Designing a small helical binder for YunG

How does a small protein grip a surface where loops carrying hydrophobic and aromatic side chains lie beside a helix rich in positive charge? It has to cover the nonpolar groups while leaving the charged and polar ones with partners or with water. That is the problem posed by this site on the bacterial protein YunG, and the binder facing it is a 66-residue minibinder. All structures and effects on binding described here are predictions, and none is a measurement.

Target sequence: MYTENDLLRALRKSWSIQSSSKWSIDNPAKGQCGVTALVVNDILGGKIYKTWLDEGWHFYNTFDGERKDFTQEQFSYNLEYQDVRSNREEAFQDTNDIQYSYLKSQVYESLRES

Starting binder: NLSEAELFALQMRAREVYVEVIDDGNYAALEEFVPEIEGADLLPEQRADFERFRRRVEAEYAAKQQ

Modelled complex:
Amino acid sequence: MYTENDLLRALRKSWSIQSSSKWSIDNPAKGQCGVTALVVNDILGGKIYKTWLDEGWHFYNTFDGERKDFTQEQFSYNLEYQDVRSNREEAFQDTNDIQYSYLKSQVYESLRES
Amino acid sequence: NLSEAELFALQMRAREVYVEVIDDGNYAALEEFVPEIEGADLLPEQRADFERFRRRVEAEYAAKQQ
């Protein structure tokens, strides 16, 4: 029903301080990787993967074996992906019920309005 | 000064403007947003943040027109 591009547009409108305490207007995807991987998984399915960075685990999605990192724009450099298999439970450790419920609600609202 | 709710609303408006200009090519959305920034009772740091945002959108839009 929704394309990856539709979802990325919705995410870019929806990321806020309410879905990550690291959010800023100049870097709206900052700190959003776990919560985003969960919402993307809810809507498009696929699998959740992770890569170890200096600041900790970075979470993202794959579809049919192709990596799609919806929050890659938070980084000013190219990542060296390890593509370690993860899951929703691990991604959720990067967020909480309040942040997750907020982002999910805003993304569905944005998708409905488009 | 803006309340927290008013600042949040303006920040979310900026994100909608970004998407509309950059993804949809609707530069008019930025032109409509400028008066909202200029009319808002922003602290100097907040104003600098929104002005930097505006310049980034302008630059990204111009680059996509190449």
């Amino acid at each position: 029903m929704y394309t990856e591009n539709d979802l990325l547009r919705a995410l870019r409108k929806s990321w806020s301080i309410q879905s990550s305490s690291k959010w800023s207007i100049d870097n709206p995807a900052k700190g959003q990787c776990g919560v985003t991987a969960l919402v993307v998984n809810d809507i498009l399915g696929g699998k959740i993967y992770k890569t170890w960075l200096d600041e900790g685990w970075h979470f993202y999605n794959t579809f049919d074996g192709e990596r799609k990192d919806f929050t890659q724009e938070q980084f000013s450099y190219n990542l060296e992906y390890q593509d370690v298999r993860s899951n929703r439970e691990e991604a959720f450790q990067d967020t909480n019920d309040i942040q997750y419920s907020y982002l999910k609600s805003q993304v569905y609202e944005s998708l409905r309005e488009s | 000064n803006l309340s927290e709710a008013e600042l949040f609303a303006l920040q979310m408006r900026a994100r909608e403007v970004y998407v509309e200009v950059i993804d949809d090519g609707n530069y008019a959305a930025l032109e409509e947003f400028v008066p909202e920034i200029e009319g808002a009772d922003l602290l100097p740091e907040q104003r600098a943040d929104f002005e930097r945002f505006r310049r980034r959108v302008e630059a990204e839009y111009a680059a996509k027109q190449q």

At the start, the binder's first helix runs from the target's loop residues Ser16, Ile17, Gln18 and Trp23 to its helical Arg9, Arg12 and Lys13. The binder's third helix meets target Ile25 and Asp26. Each variant changes the binder and is compared with the baseline, the best design up to that point.

1. What happens when Gln11, in the first helix, is changed to Glu? Result: Predicted binding is much weaker. Gln11 rests against target Trp23, whereas the variant has no reliable modelled placement on the target. Glu is nearly the same shape as Gln, so the likely cost is holding a negative charge against an aromatic ring, partly out of water.

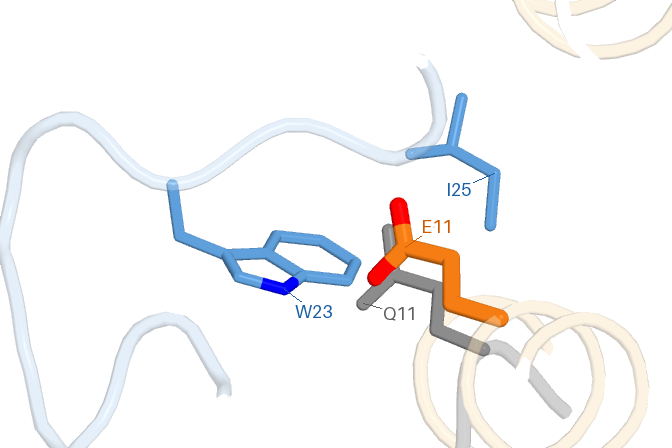
Gln11 to Glu near target Trp23 and Ile25, with the old side chain in gray, the new one in orange and the target's residues in blue. Each close-up shows one of several predicted models, with close polar atoms joined by dashes; the text follows the consensus of the predictions, so the two can differ.

2. How does the design fare with Phe8 to Gly and Asp23 to Gly, both in the first helix? Result: It ranks far lower. Phe8 lies against target Ser16, Ile17 and Gln18, while Asp23 touches target Arg9 and forms a salt bridge with target Arg12. Glycine has no side chain to do either job and tends to loosen helices. No convincing complex emerges, and the loss cannot be divided between the changes.

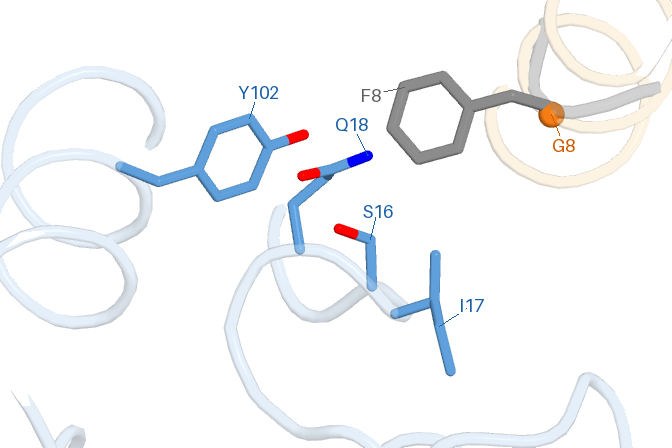
Phe8 to Gly, overlaid on the baseline's pose, with target Ser16, Ile17, Gln18 and Tyr102.

3. What does Gln11 to Asp do? Result: Predicted affinity falls sharply. The model cannot settle on a bound arrangement to replace the one in which Gln11 meets target Trp23. Asp is shorter than Glu but equally charged, which strengthens the inference that an acid suits this spot poorly.

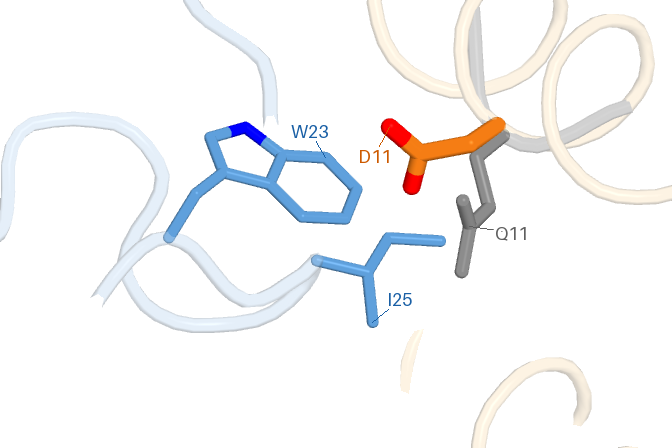
Gln11 to Asp, overlaid on the baseline's pose, with target Trp23 and Ile25.

4. What follows from changing Val19 to Asn in the first helix? Result: The variant is much less likely to bind, by the model. Val19 nestles among target Arg9, Arg12 and Lys13, and with Asn the binder's position becomes uncertain. Those target side chains have charged tips but long hydrocarbon stems, which probably favor a nonpolar neighbor over an amide.

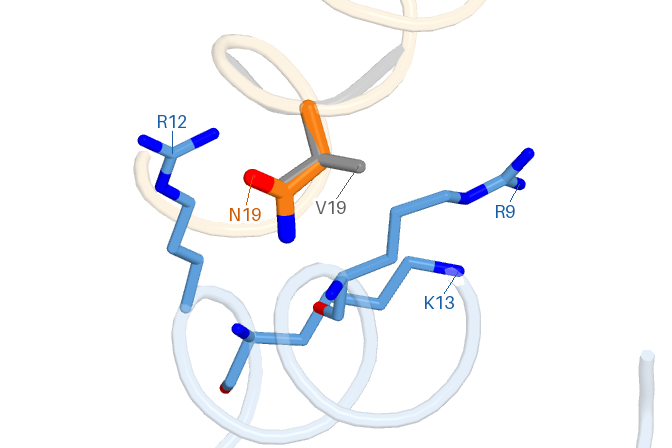
Val19 to Asn, overlaid on the baseline's pose, with target Arg9, Arg12 and Lys13.

5. How about Met12 to Lys, also in the first helix? Result: Predicted affinity is lower. Met12 leans on target Ser16 and Trp23, but the Lys variant yields no trustworthy complex. Lys is similarly long and flexible, so its positive charge may be the trouble, on a face of the target that already carries several.

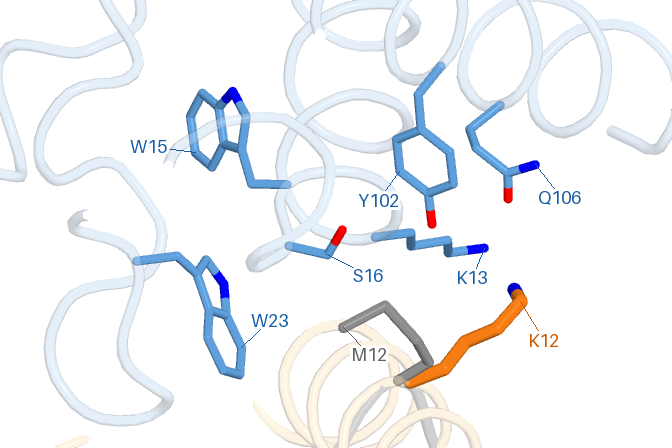
Met12 to Lys, with target residues including Lys13, Trp15, Ser16 and Trp23.

6. What is the effect of Arg15 to Asn, midway along the first helix? Result: Predicted binding is stronger, and this variant becomes the baseline. Arg15 lies against target Trp23 and Pro28 and hydrogen-bonds to the backbone of target Arg12. Asn15 instead touches target Lys13 and hydrogen-bonds to the backbone of target Trp15. Binder Arg56 gains hydrogen bonds to the backbone of target Ile25 and Asp26, while binder Met12 leaves target Trp23 and binder Val19 leaves target Arg9. A compact, neutral amide plausibly fits this basic region better than a long cation does.

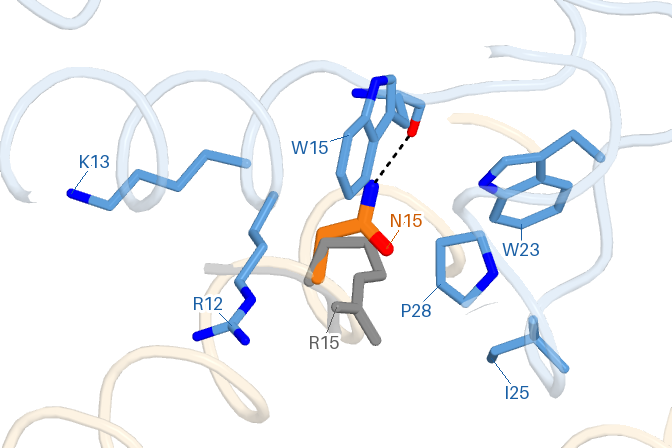
Arg15 to Asn, with target Arg12, Lys13, Trp15, Trp23, Ile25 and Pro28.

7. What comes of changing Phe8 to Tyr? Result: The design ranks far lower. Phe8 covers target Ser16, Ile17 and Gln18, and with Tyr no dependable binding mode is found. The only addition is a hydroxyl, suggesting that the spot lacks either room or a partner for a polar tip.

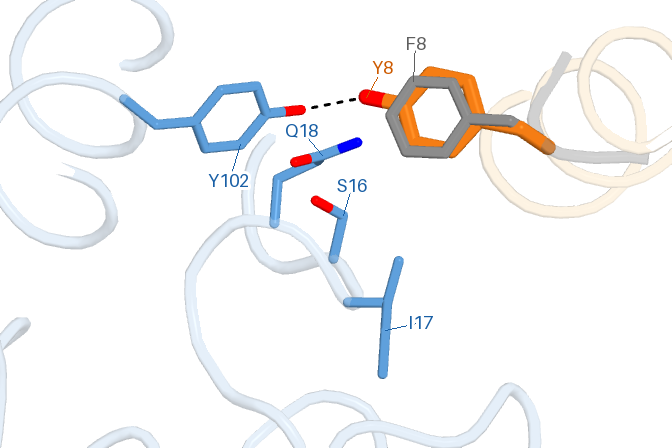
Phe8 to Tyr, with target Ser16, Ile17, Gln18 and Tyr102.

8. What do Ala14 to Ser in the first helix and Arg52 to Gln in the third do together? Result: Predicted affinity falls. Ser14 touches target Ile25 just as Ala14 does. Gln52 stays against target Asp26, but a hydrogen bond replaces the salt bridge made by Arg52. Losing that charge pair could matter, as could placing a hydroxyl beside a nonpolar side chain, and this variant cannot tell them apart.

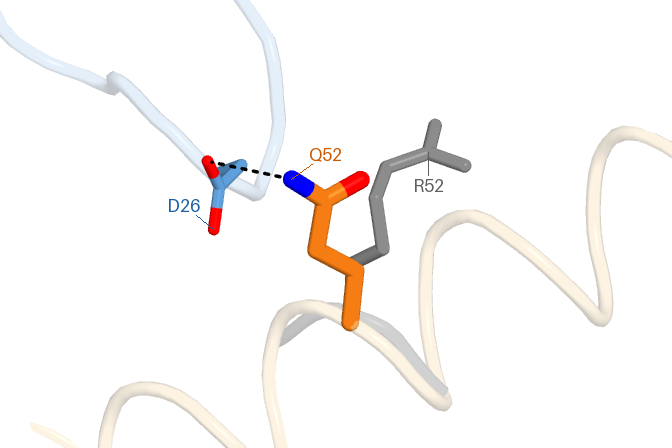
Arg52 to Gln, with target Asp26.

9. How does Phe53 to Tyr, in the third helix, play out? Result: Predicted affinity rises, and Tyr53 joins the baseline. Both rings lie on target Ile25. The hydrogen bond from the backbone of binder residue 53 to target Asp26 disappears, as does the one from binder Arg56 to the backbone of target Ile25, while binder Val19 regains target Arg9. No hydrogen bond from the new hydroxyl to the target appears, so the contacts do not clearly explain the gain.

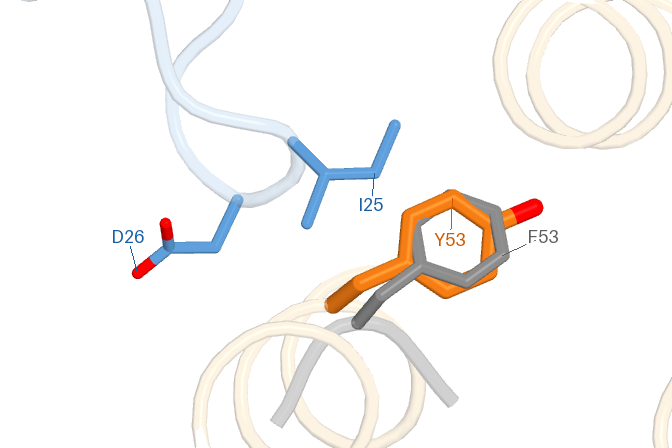
Phe53 to Tyr, with target Ile25 and Asp26.

10. What happens with Arg54 to Glu, next along the third helix? Result: Predicted binding is weaker. Neither side chain keeps up any contact with the target. Binder Asp23 even gains a salt bridge with target Arg9, and binder Arg56 reaches target Pro28. The contacts do not account for the loss, though reversing a charge might disturb the binder's own fold.

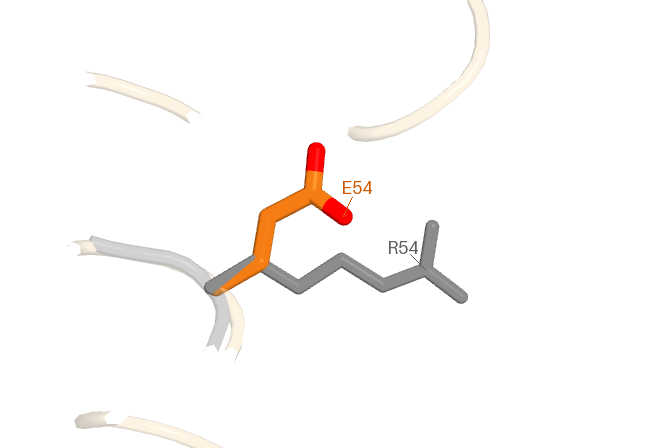
Arg54 to Glu, with no target residue near enough to be drawn.

11. How does the design respond to Gln11 to Tyr? Result: Predicted affinity is much lower. Tyr11 keeps the contact with target Trp23 and extends to target Ile25, which binder Asp49 and Arg56 now also engage. However, binder Ala14 loses target Ile25, binder Tyr18 loses target Arg12, and binder Arg52 no longer lies against target Asp26. The bulky ring seems to displace its neighbors. Taken with Glu and Asp, this suggests that position 11 needs both moderate size and no charge.

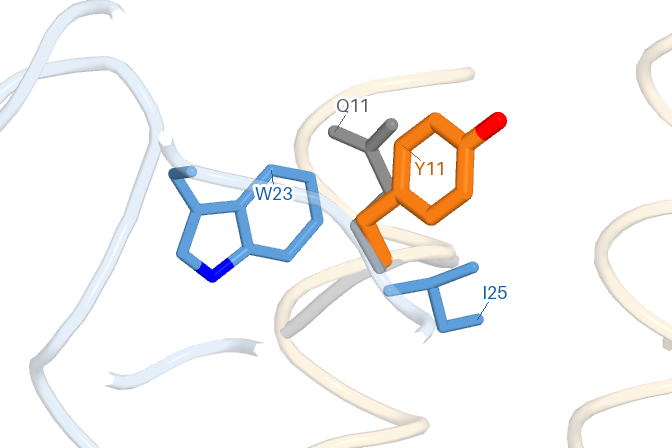
Gln11 to Tyr, with target Trp23 and Ile25.

12. What about Tyr53 to Phe together with Lys64 to Glu, both in the third helix? Result: The variant ranks lower. Phe53 still sits on target Ile25, and binder Arg56 recovers its hydrogen bond to that residue's backbone. Position 64 stays clear of the target with either side chain. The drop agrees with the preference for Tyr in variant 9, although Glu64 may also contribute.

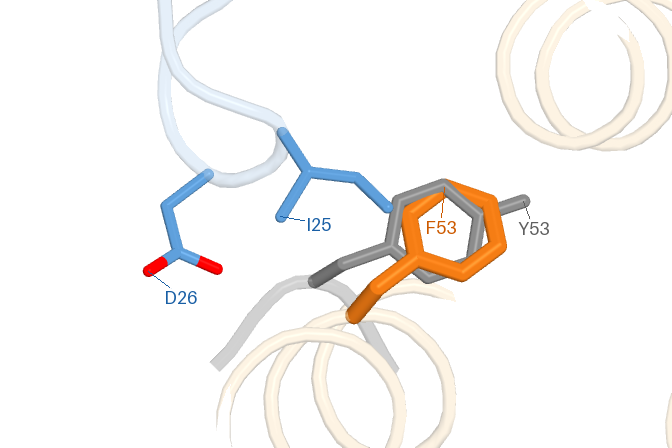
Tyr53 to Phe, with target Ile25 and Asp26.

13. What does Phe8 to Lys bring? Result: By the model, the design is far less likely to bind. The ring that lies on target Ser16, Ile17 and Gln18 gives way to a flexible, charged chain, and the binder has no well-defined position. Alongside the Gly and Tyr variants, this points to a need for a large, wholly nonpolar side chain.

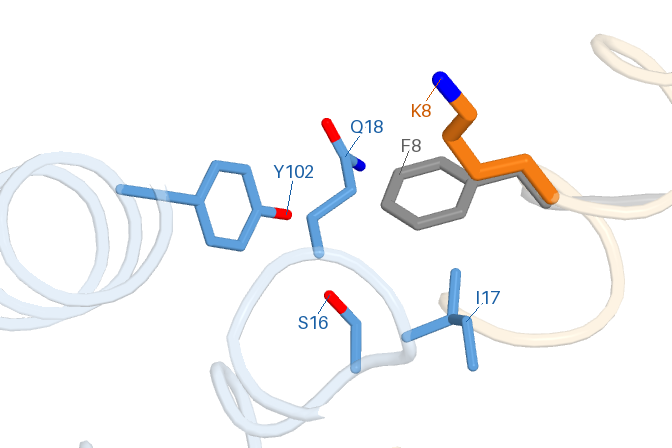
Phe8 to Lys, with target Ser16, Ile17, Gln18 and Tyr102.

14. How do Phe50 to Gln and Arg56 to Lys, in the third helix, affect the design? Result: Predicted affinity drops steeply. In the baseline, Phe50 only grazes target Ile25, while Arg56 lies against target Asp26 and forms a salt bridge with target Glu73. The variant cannot be placed with any certainty. Lys keeps the charge but lacks the broad hydrogen-bonding head of Arg, and Phe50 may help hold the binder's helices together, so either change could be responsible.

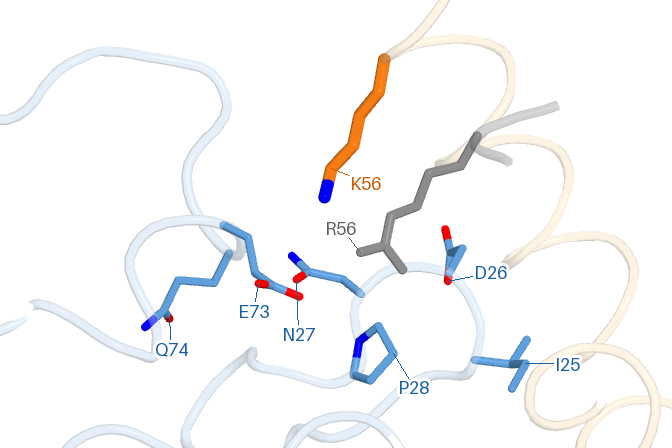
Arg56 to Lys, overlaid on the baseline's pose, with target residues including Ile25, Asp26, Pro28 and Glu73.

15. What is the outcome of Tyr53 to Lys? Result: Predicted binding is far weaker. Tyr53 covers target Ile25, and the Lys variant has no credible bound structure. Since both Phe and Tyr make this contact, a broad aromatic face is probably what the isoleucine needs.

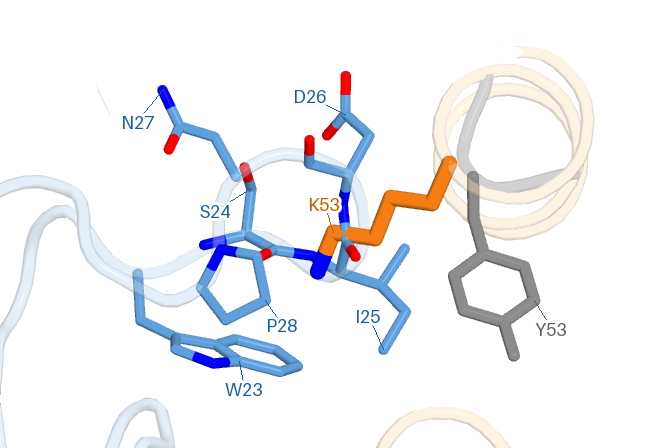
Tyr53 to Lys, overlaid on the baseline's pose, with target residues including Trp23, Ile25 and Asp26.

16. What follows from Asp49 to Glu with Arg56 to Asp, both in the third helix? Result: The design ranks much lower. Asp49 just brushes target Ile25 and Asp26, whereas Arg56 engages target Asp26 and Glu73. The model finds no firm arrangement for the variant. An acid at position 56 could repel those target acids, but the change at position 49 is not tested separately.

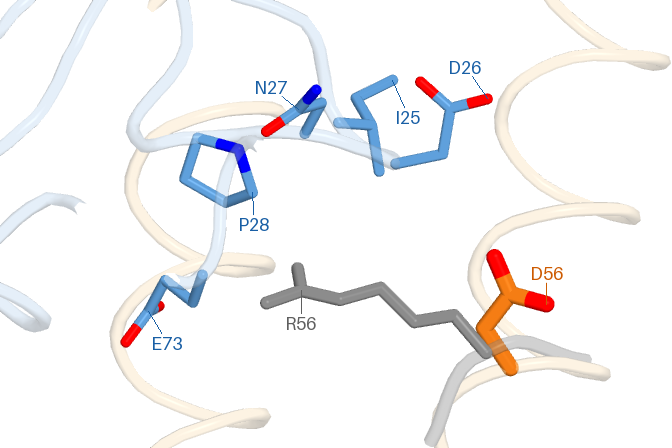
Arg56 to Asp, with target residues including Ile25, Asp26 and Glu73.

17. What do Ala14 to Gly in the first helix and Pro35 to Glu in the second do as a pair? Result: Predicted affinity is higher, and both changes enter the baseline. Gly14 makes only glancing contact with target Ile25, where Ala14 sits against it, and position 35 remains away from the target. Binder Asp23 gains contact and a salt bridge with target Arg9, although binder Asp49 comes close to the like charge of target Asp26. Gly might let the first helix settle differently, or removing Pro might steady the second, and neither change can be credited alone.

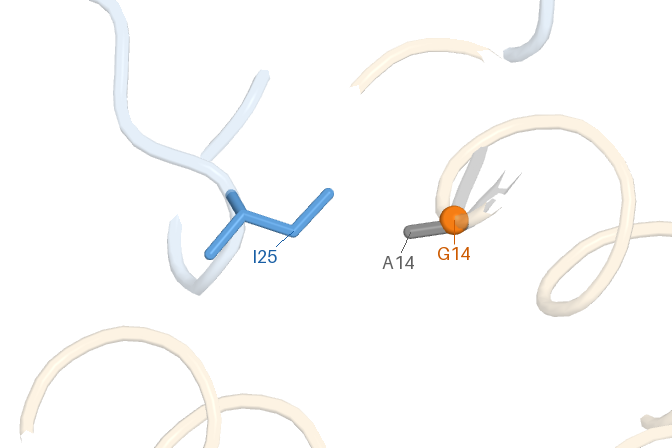
Ala14 to Gly, with target Ile25.

18. What happens with Glu16 to Ile and Asp23 to Asn in the first helix? Result: Predicted binding is weaker. Glu16 forms a salt bridge with target Lys13, which Ile16 hardly reaches. Asn23 still touches target Arg9 and hydrogen-bonds to target Arg12, but the salt bridges that Asp23 makes with them are gone. Losing negative charge opposite this basic helix is the likely cause, though each change's share is unknown.

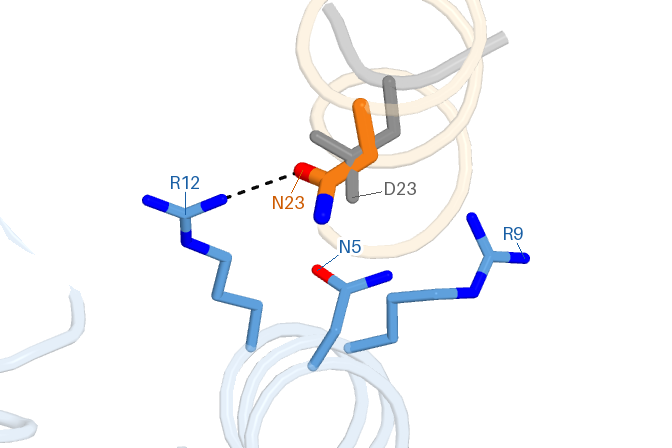
Asp23 to Asn, with target Asn5, Arg9 and Arg12.

The best design overall is variant 17, which carries Ala14 to Gly, Arg15 to Asn, Pro35 to Glu and Phe53 to Tyr. It ranks far higher than the start, and its interface is modelled with confidence.

Final binder: NLSEAELFALQMRGNEVYVEVIDDGNYAALEEFVEEIEGADLLPEQRADFERYRRRVEAEYAAKQQ

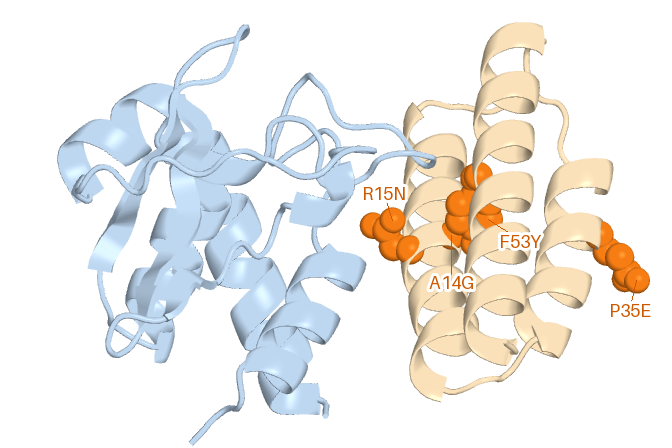
The whole final complex, with the target in pale blue, the binder in pale orange and the side chains that differ from the start as orange spheres.

So what does YunG want from a binder? Along the loops, the predictions favor Phe at binder position 8 against target Ser16, Ile17 and Gln18, and the neutral, medium-sized Gln at 11 against target Trp23. They prefer a short amide at 15, reaching the backbone of target Trp15, and an aromatic ring at 53 over target Ile25, with Tyr ahead of Phe.

Opposite the target's basic helix, they favor a nonpolar Val at binder position 19, flanked by Glu16, Asp23 and Asp24, which pair with target Lys13, Arg12 and Arg9. Near target Asp26, they favor keeping binder Arg52 and Arg56. The support for these charged positions comes from paired changes or, for Asp24, from contacts alone, so it is less certain.

The predictions argue against a hydroxyl or charge at binder position 8, an acid or bulky ring at 11, Lys at 12 or 53, and Asn at 19. They also counsel care away from the interface, where Arg54 to Glu lowers predicted affinity without touching the target.